The target was a DUF5611 domain-containing protein.

Target sequence: MREYKMRRGEHLEDRVPDMEAFVEEYFGEVTDTEDYEGNDLLVVDDPDNPVFDRVVAGRVEYGSKKDKIALHIDERPAEDVIAEGNVDAAEDAVAIKNDFLEEATDRDAKARRDSLKRSVEDDADAPDNV

Starting minibinder sequence: QSFFSEAVLALLSPETREQIEKAYEALQKKNGLKISLDAFYERAAIRAEENDESFKNSNILIVAKEFIDELQ

Predicted structure:
């Protein structure tokens, strides 16, 4: 599970007022929830893209700072995707993750990557990159 | 030439190496492409290093697609 911080001046509740609808738009039908540090994250057990096996995503609440968006993607083994003839879905899989995170946070993959390179482990939140 | 490839391969986890090799075998079985394991491995390892993230399988698949497209 990885958490992603908002761009300065942005708030997750403003950008994503309906988390379930947002997660479903990118990954597919939400069918379950999973506890993560006291937050009920949304589970997509059968994602629309054949590269994805399972997606867990949602809001992580903080008392003293802005909420973050959490995302974890279990990918199917590459050999299985190839054997099924679904290699063409791979570019979309990368784009879906990047678009989901950019829309939620107002930070693109480059900004997330650049922020990670500048920060030490005790500086602000540590964003992921792509 | 191959020196860059050795340095990159030395940094990959055993799990990542295995995933790349299994993908290559599946690609050869499914598509029958005339590519070397070394060529596939090098491009997959470079792409994985540039992205530095949990999308290892997606990056391997993009490389597989690139070889399919280049050889058609």
């Amino acid at each position: 599970m990885r958490e992603y911080k908002m761009r300065r001046g942005e708030h997750l509740e403003d950008r994503v007022p309906d988390m379930e609808a947002f997660v479903e738009e990118y990954f597919g039908e939400v069918t379950d929830t999973e506890d993560y540090e006291g937050n009920d994250l949304l589970v997509v057990d059968d994602p629309d893209n054949p590269v994805f096996d399972r997606v867990v995503a949602g809001r992580v609440e903080y008392g003293s700072k802005k909420d973050k968006i959490a995302l974890h993607i279990d990918e199917r083994p590459a050999e299985d995707v190839i054997a099924e003839g679904n290699v063409d879905a791979a570019e979309d899989a990368v784009a879906i993750k990047n678009d989901f995170l950019e829309e939620a946070t107002d930070r693109d993959a480059k900004a997330r990557r650049d922020s990670l390179k500048r920060s030490v482990e005790d500086d602000a939140d540590a964003p992921d990159n792509v | 030439q191959s020196f860059f490839s050795e340095a990159v391969l030395a940094l990959l986890s055993p799990e990542t190496r295995e995933q790349i090799e299994k993908a290559y075998e599946a690609l050869q079985k499914k598509n029958g492409l005339k590519i070397s394991l070394d060529a596939f491995y090098e491009r997959a390892a470079i792409r994985a290093e540039e992205n530095d993230e949990s999308f290892k399988n997606s990056n391997i698949l993009i490389v597989a697609k690139e070889f399919i497209d280049e050889l058609q």

All structures and binding effects described here were computed, not measured.

In round 1, the outcome of L61R/I62M was a large loss of predicted binding. In binder helix 4, L61 had nestled among target V51, A78, V81, I82 and A90, while I62 lay against target A90 and E91. The variant could not be placed reliably on the target. A charged arginine in that nonpolar patch was the likelier cause, although the two changes were not separated.

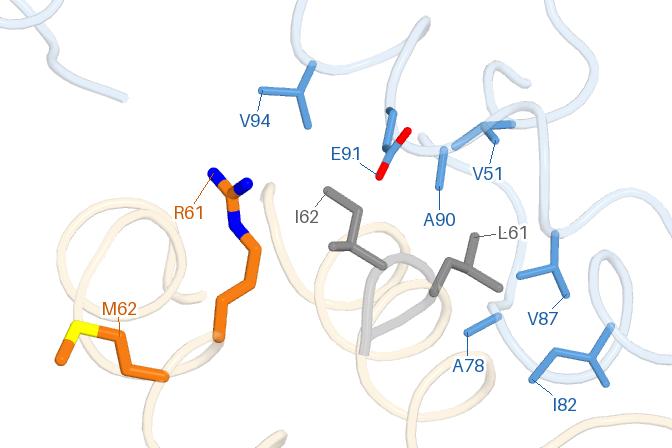
L61R/I62M overlaid on the parent's pose, with old side chains in gray, new ones in orange, and target residues including V51, A78, I82 and A90 in blue. In every panel, a dashed line is a polar contact in that particular model; a bond that most other predictions lack is treated as absent in the text.

Round 2 put N31Y on the binder: predicted binding went up, and the variant became the parent. The helix 2 asparagine had made no lasting target contact, whereas the tyrosine grazed target I82, G85 and V87, perhaps covering the edge of the nonpolar patch. Elsewhere, binder D52 gained a salt bridge to target R2, and binder E53 lost one to target K97.

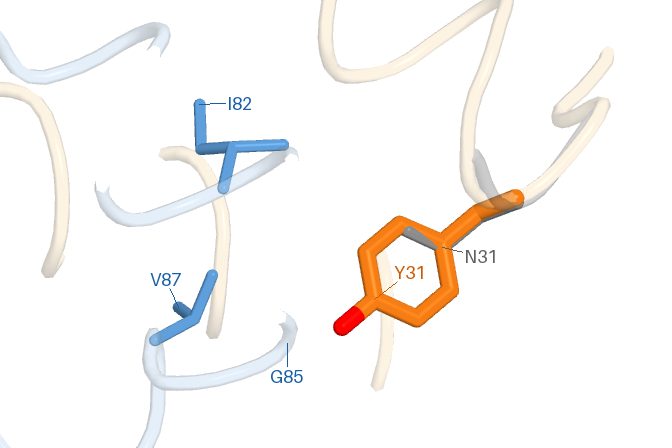
N31Y beside target I82, G85 and V87.

In round 3, the binder with N59D was predicted to outbind the parent and replaced it. Neither side chain steadily touched the target, but binder E53 now paired with target R2 and K97, binder D52 gave up its bridge, and binder L27 met target I82. Aspartate often stabilizes the first turn of a helix, so it may have steadied helix 4 and the preceding loop.

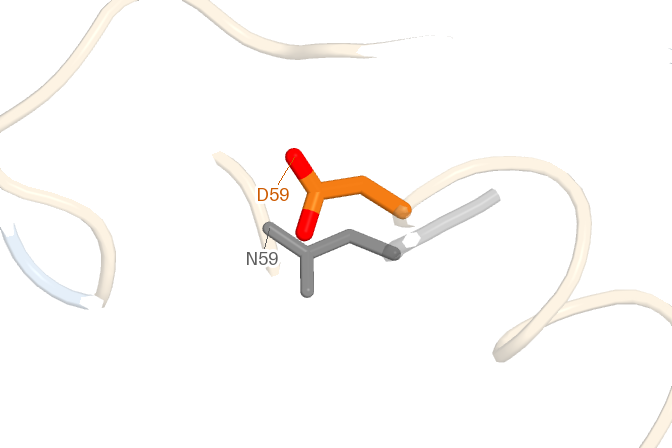
N59D, with no target residue near enough to draw.

Round 4 tried N57F, a loser for predicted binding. At the start of binder helix 4, N57 had hydrogen-bonded to the backbone of target E75 and R76. Phenylalanine kept the main-chain bond to E75 and lay along target E75 through A78, but its ring could not supply the amide's hydrogen bonds. The added packing apparently did not make up for them.

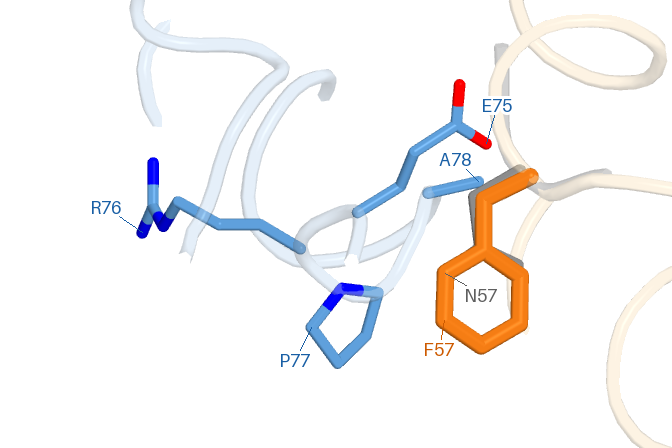
N57F beside target E75, R76, P77 and A78.

In round 5, L27Y/I68T resulted in a steep drop in predicted binding. Binder L27 in helix 2 had rested on target I82, and binder I68 in helix 4 on target V87. No dependable complex emerged for the variant. Tyrosine may have crowded the interface, or threonine may have removed useful nonpolar surface, or both.

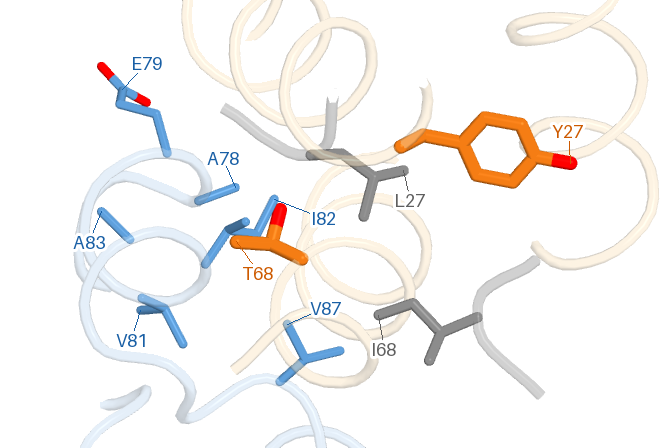
L27Y/I68T overlaid on the parent's pose, near target A78, V81, I82 and V87.

Round 6 placed A64T in binder helix 4, and computed binding went down. Alanine had only brushed target I82 and V87, while threonine pressed against both. Binder I62 gained contact with target V94, but binder L27 lost target I82. A branched, partly polar side chain probably suited this nonpolar helical site less well.

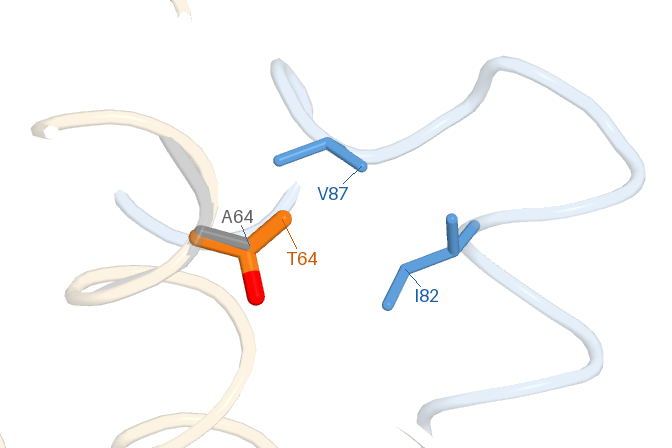
A64T beside target I82 and V87.

In round 7, the binder with E50S roughly matched the parent in predicted binding, and the change was not kept. Neither residue at this helix 3 position engaged the target consistently, which fitted the result.

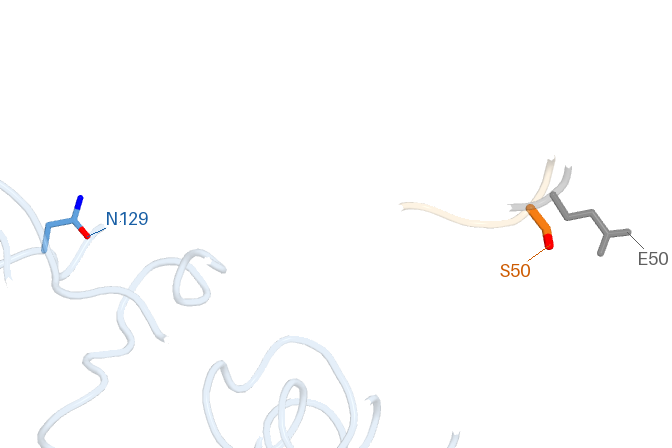
E50S with target N129.

Round 8 brought I60L, a setback for modelled binding. Both isomers leaned from binder helix 4 onto target A78, so the contacts did not explain the loss.

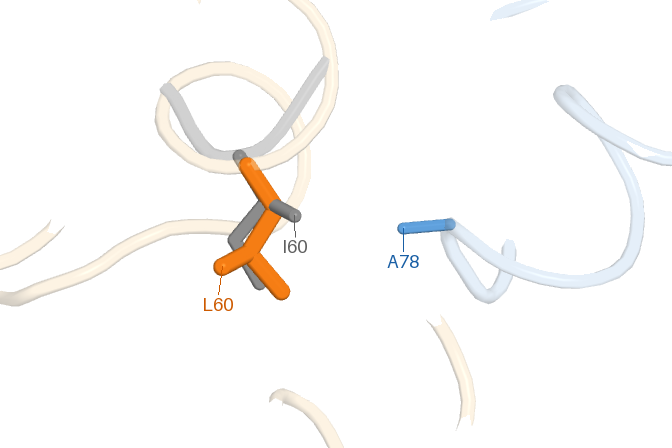
I60L beside target A78.

The outcome of K30V in round 9 was no real change in predicted binding, and the parent stayed. The lysine in binder helix 2 had skimmed target I82, A83 and G85, whereas valine settled on I82. Binder L27 lost its own contact with that residue while binder I62 reached target V94, so gains and losses may have cancelled.

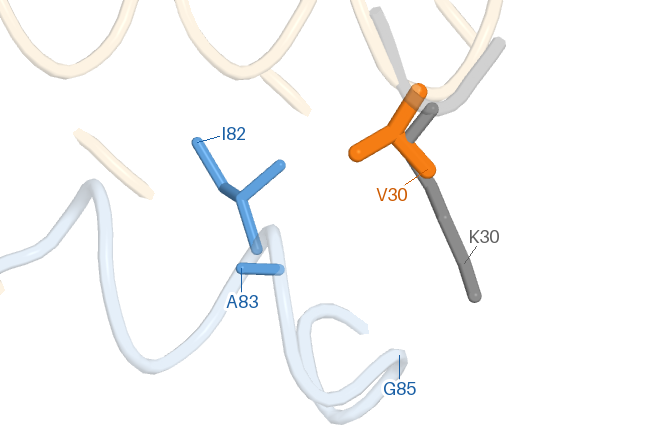
K30V beside target I82, A83 and G85.

Round 10 put E18R/K56E on the binder: predicted binding rose, and both changes were carried forward. Position 18 in helix 2 made no stable target contact before or after. Loop residue K56 had lain against target E75 but close to the like charge of target K97. E56 exchanged that repulsion for one with E75. Binder E53 also lost its bridge to target K97, and binder K65 its packing against target D88. Removing the lysine may have helped, but the contacts gave no clear explanation, and neither change could be credited alone.

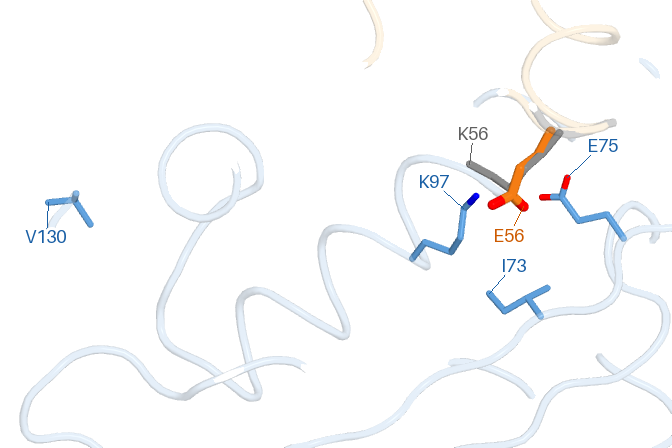
K56E with target I73, E75, K97 and V130.

In round 11, the binder with A23L was predicted to underperform the parent by a wide margin. The small alanine in helix 2 had sat in light contact with target A78, E79 and I82. With leucine there, no convincing bound arrangement was found, which suggested that the site had little room to spare.

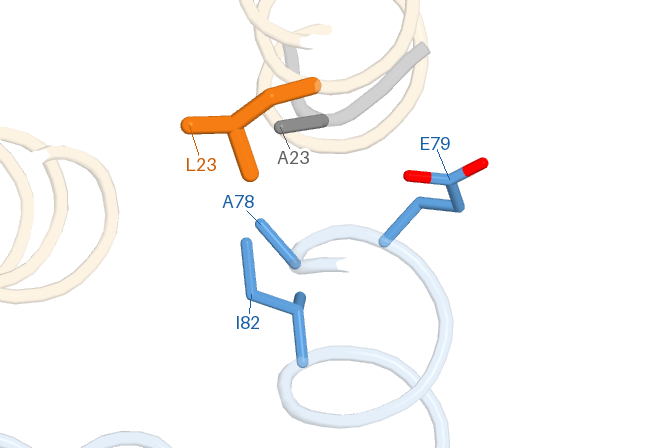
A23L beside target A78, E79 and I82.

Round 12 tried V8A, which was neutral for predicted binding and was not adopted. This helix 1 position lay outside the interface with either residue. Binder D52 gained a salt bridge to target K117 and binder E53 touched target R113, without evident benefit.

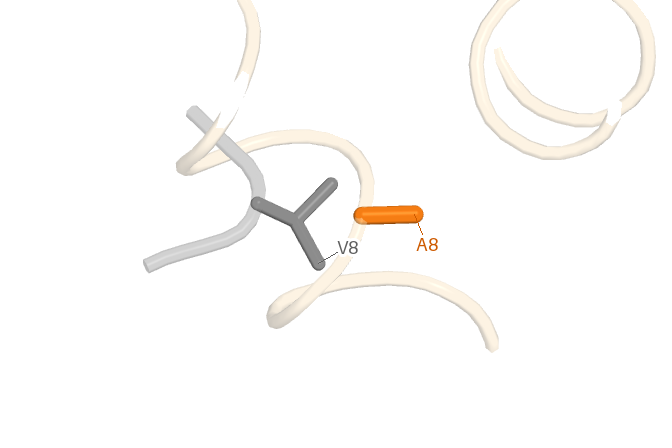
V8A, with no target residue within drawing range.

In round 13, K22R/L61A produced little change in computed binding, leaving the parent in place. Binder R22 rested on target E79 as lysine had. Binder A61 only grazed target A78, V81, V87 and A90, giving up the leucine's close fit. New packing by binder Y31, E53 and N57 against target I82, R113 and R76, respectively, may have compensated, as may the arginine. In this combination, at least, a large side chain at 61 was dispensable.

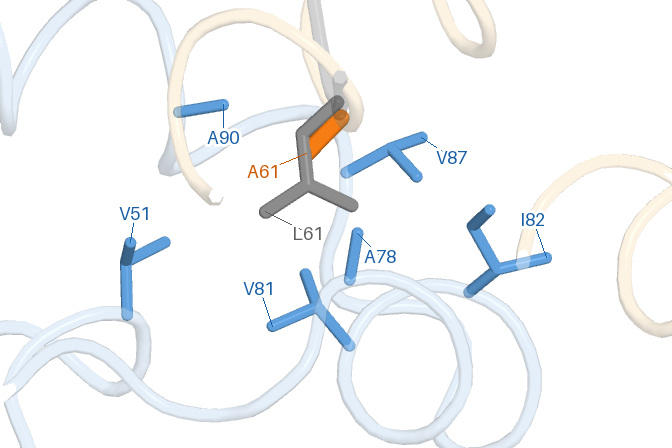
L61A among target V51, A78, V81, I82, V87 and A90.

Round 14 put A26K/K65R on the binder, and predicted binding fell. In helix 2, K26 kept the alanine's contacts with target E79 and I82 and added A83. In helix 4, R65 still lay on target V87 and formed salt bridges with both D88 and E91, where lysine had bridged only D88. The contacts looked richer and did not account for the loss, which could not be assigned to either change.

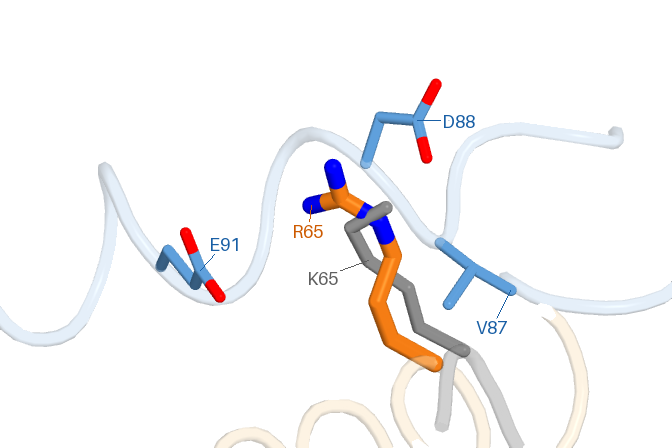
K65R beside target V87, D88 and E91.

In round 15, the binder with A23E/E56N fell far short of the parent in predicted binding. Its position on the target became uncertain. Asparagine removed a like charge near target E75, which seemed unlikely to do such harm. Glutamate at binder position 23, however, brought bulk and negative charge toward target A78, E79 and I82. Given the result for A23L, it was the stronger suspect.

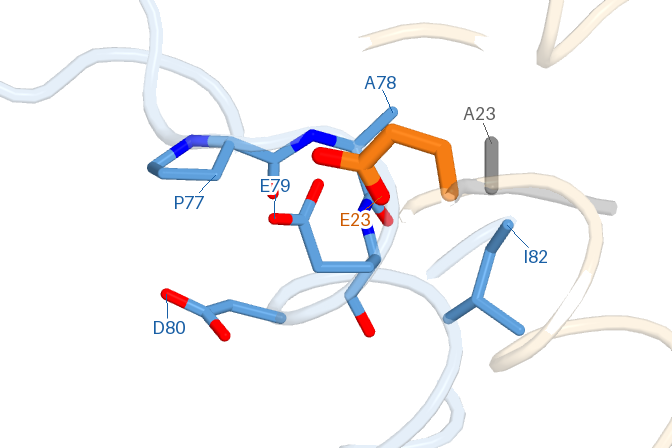
A23E overlaid on the parent's pose, near target A78, E79, D80 and I82.

Round 16 tried E53D/L61Q, a heavy loser for predicted binding. Binder D53 kept the salt bridge to target R2 but no longer packed against it. Binder Q61 retained target A78, V81 and A90 but lost V51 and I82. Binder K30 also lost a hydrogen bond to the backbone of target A83. Since the variant with alanine at 61 had been tolerated, burying a polar amide was a more plausible cause than lost packing alone, though E53D may have contributed.

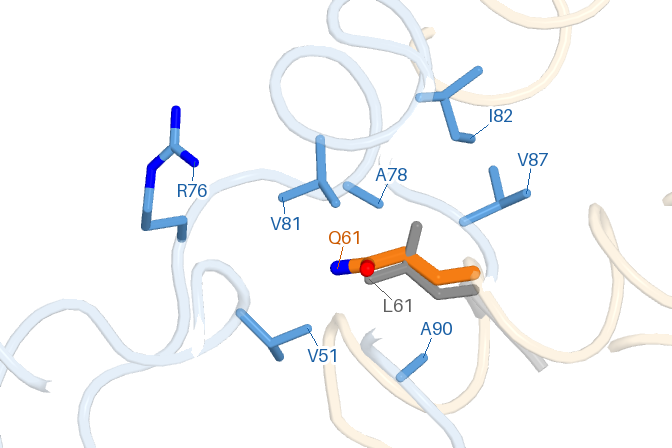
L61Q among target V51, A78, V81, I82 and A90.

The outcome of E56T in round 17 was essentially unchanged predicted binding, so the parent was retained. Threonine replaced the repulsion with target E75 by a hydrogen bond, while binder N57 lost its bond to that residue's backbone. The trade appeared even, and suggested that binder position 56 did not need a negative charge.

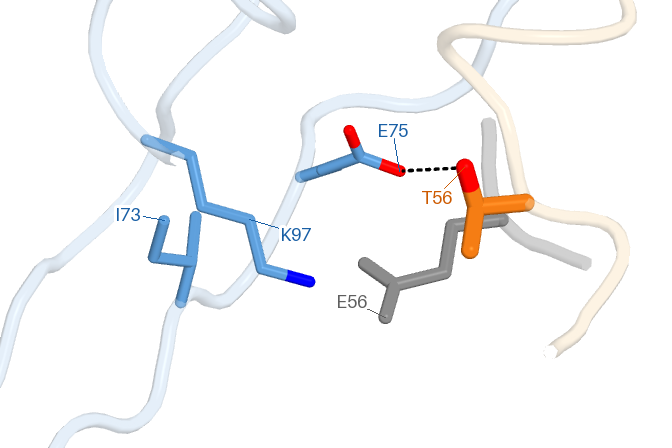
E56T with target I73, E75 and K97.

The best design was the one from round 10. It carried E18R/N31Y/K56E/N59D and was predicted to bind far better than the starting binder, with a confidently modelled interface.

Final sequence: QSFFSEAVLALLSPETRRQIEKAYEALQKKYGLKISLDAFYERAAIRAEENDESFENSDILIVAKEFIDELQ

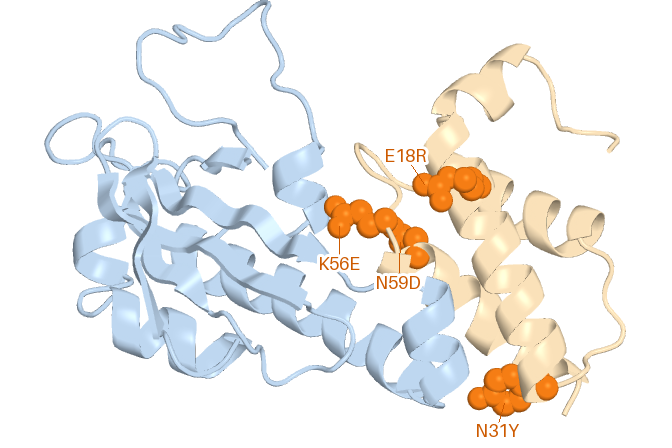
The final complex, with the target in pale blue, the binder in pale orange, and side chains that differ from the start as orange spheres.

The predictions favored a binder that covered the target's nonpolar patch of V51, A78, V81, I82, V87 and A90 with I60, L61, I62 and I68 from helix 4, supported by A26 and Y31 from helix 2. Binder position 61 appeared to need nonpolar character more than size, position 60 preferred isoleucine to leucine, and positions 23 and 64 did best as alanine. Around that core, the favored design used binder N57 and S58 to hydrogen-bond with the target's E75–R76 segment, binder K30 to reach the backbone of target A83, and binder E53 and K65 to pair with target R2 and D88, respectively. Aspartate was favored at binder position 59 despite making no steady contact, as was the R18/E56 combination.

The predictions argued against bulk at binder position 23, threonine at 64, an aromatic ring in place of the N57 amide and, on the evidence of paired changes, polar or charged residues at 61. L27Y/I68T and A26K/K65R were also pairs to avoid. Extra contacts alone were a poor guide to predicted binding, since several variants gained them and still fell behind the parent.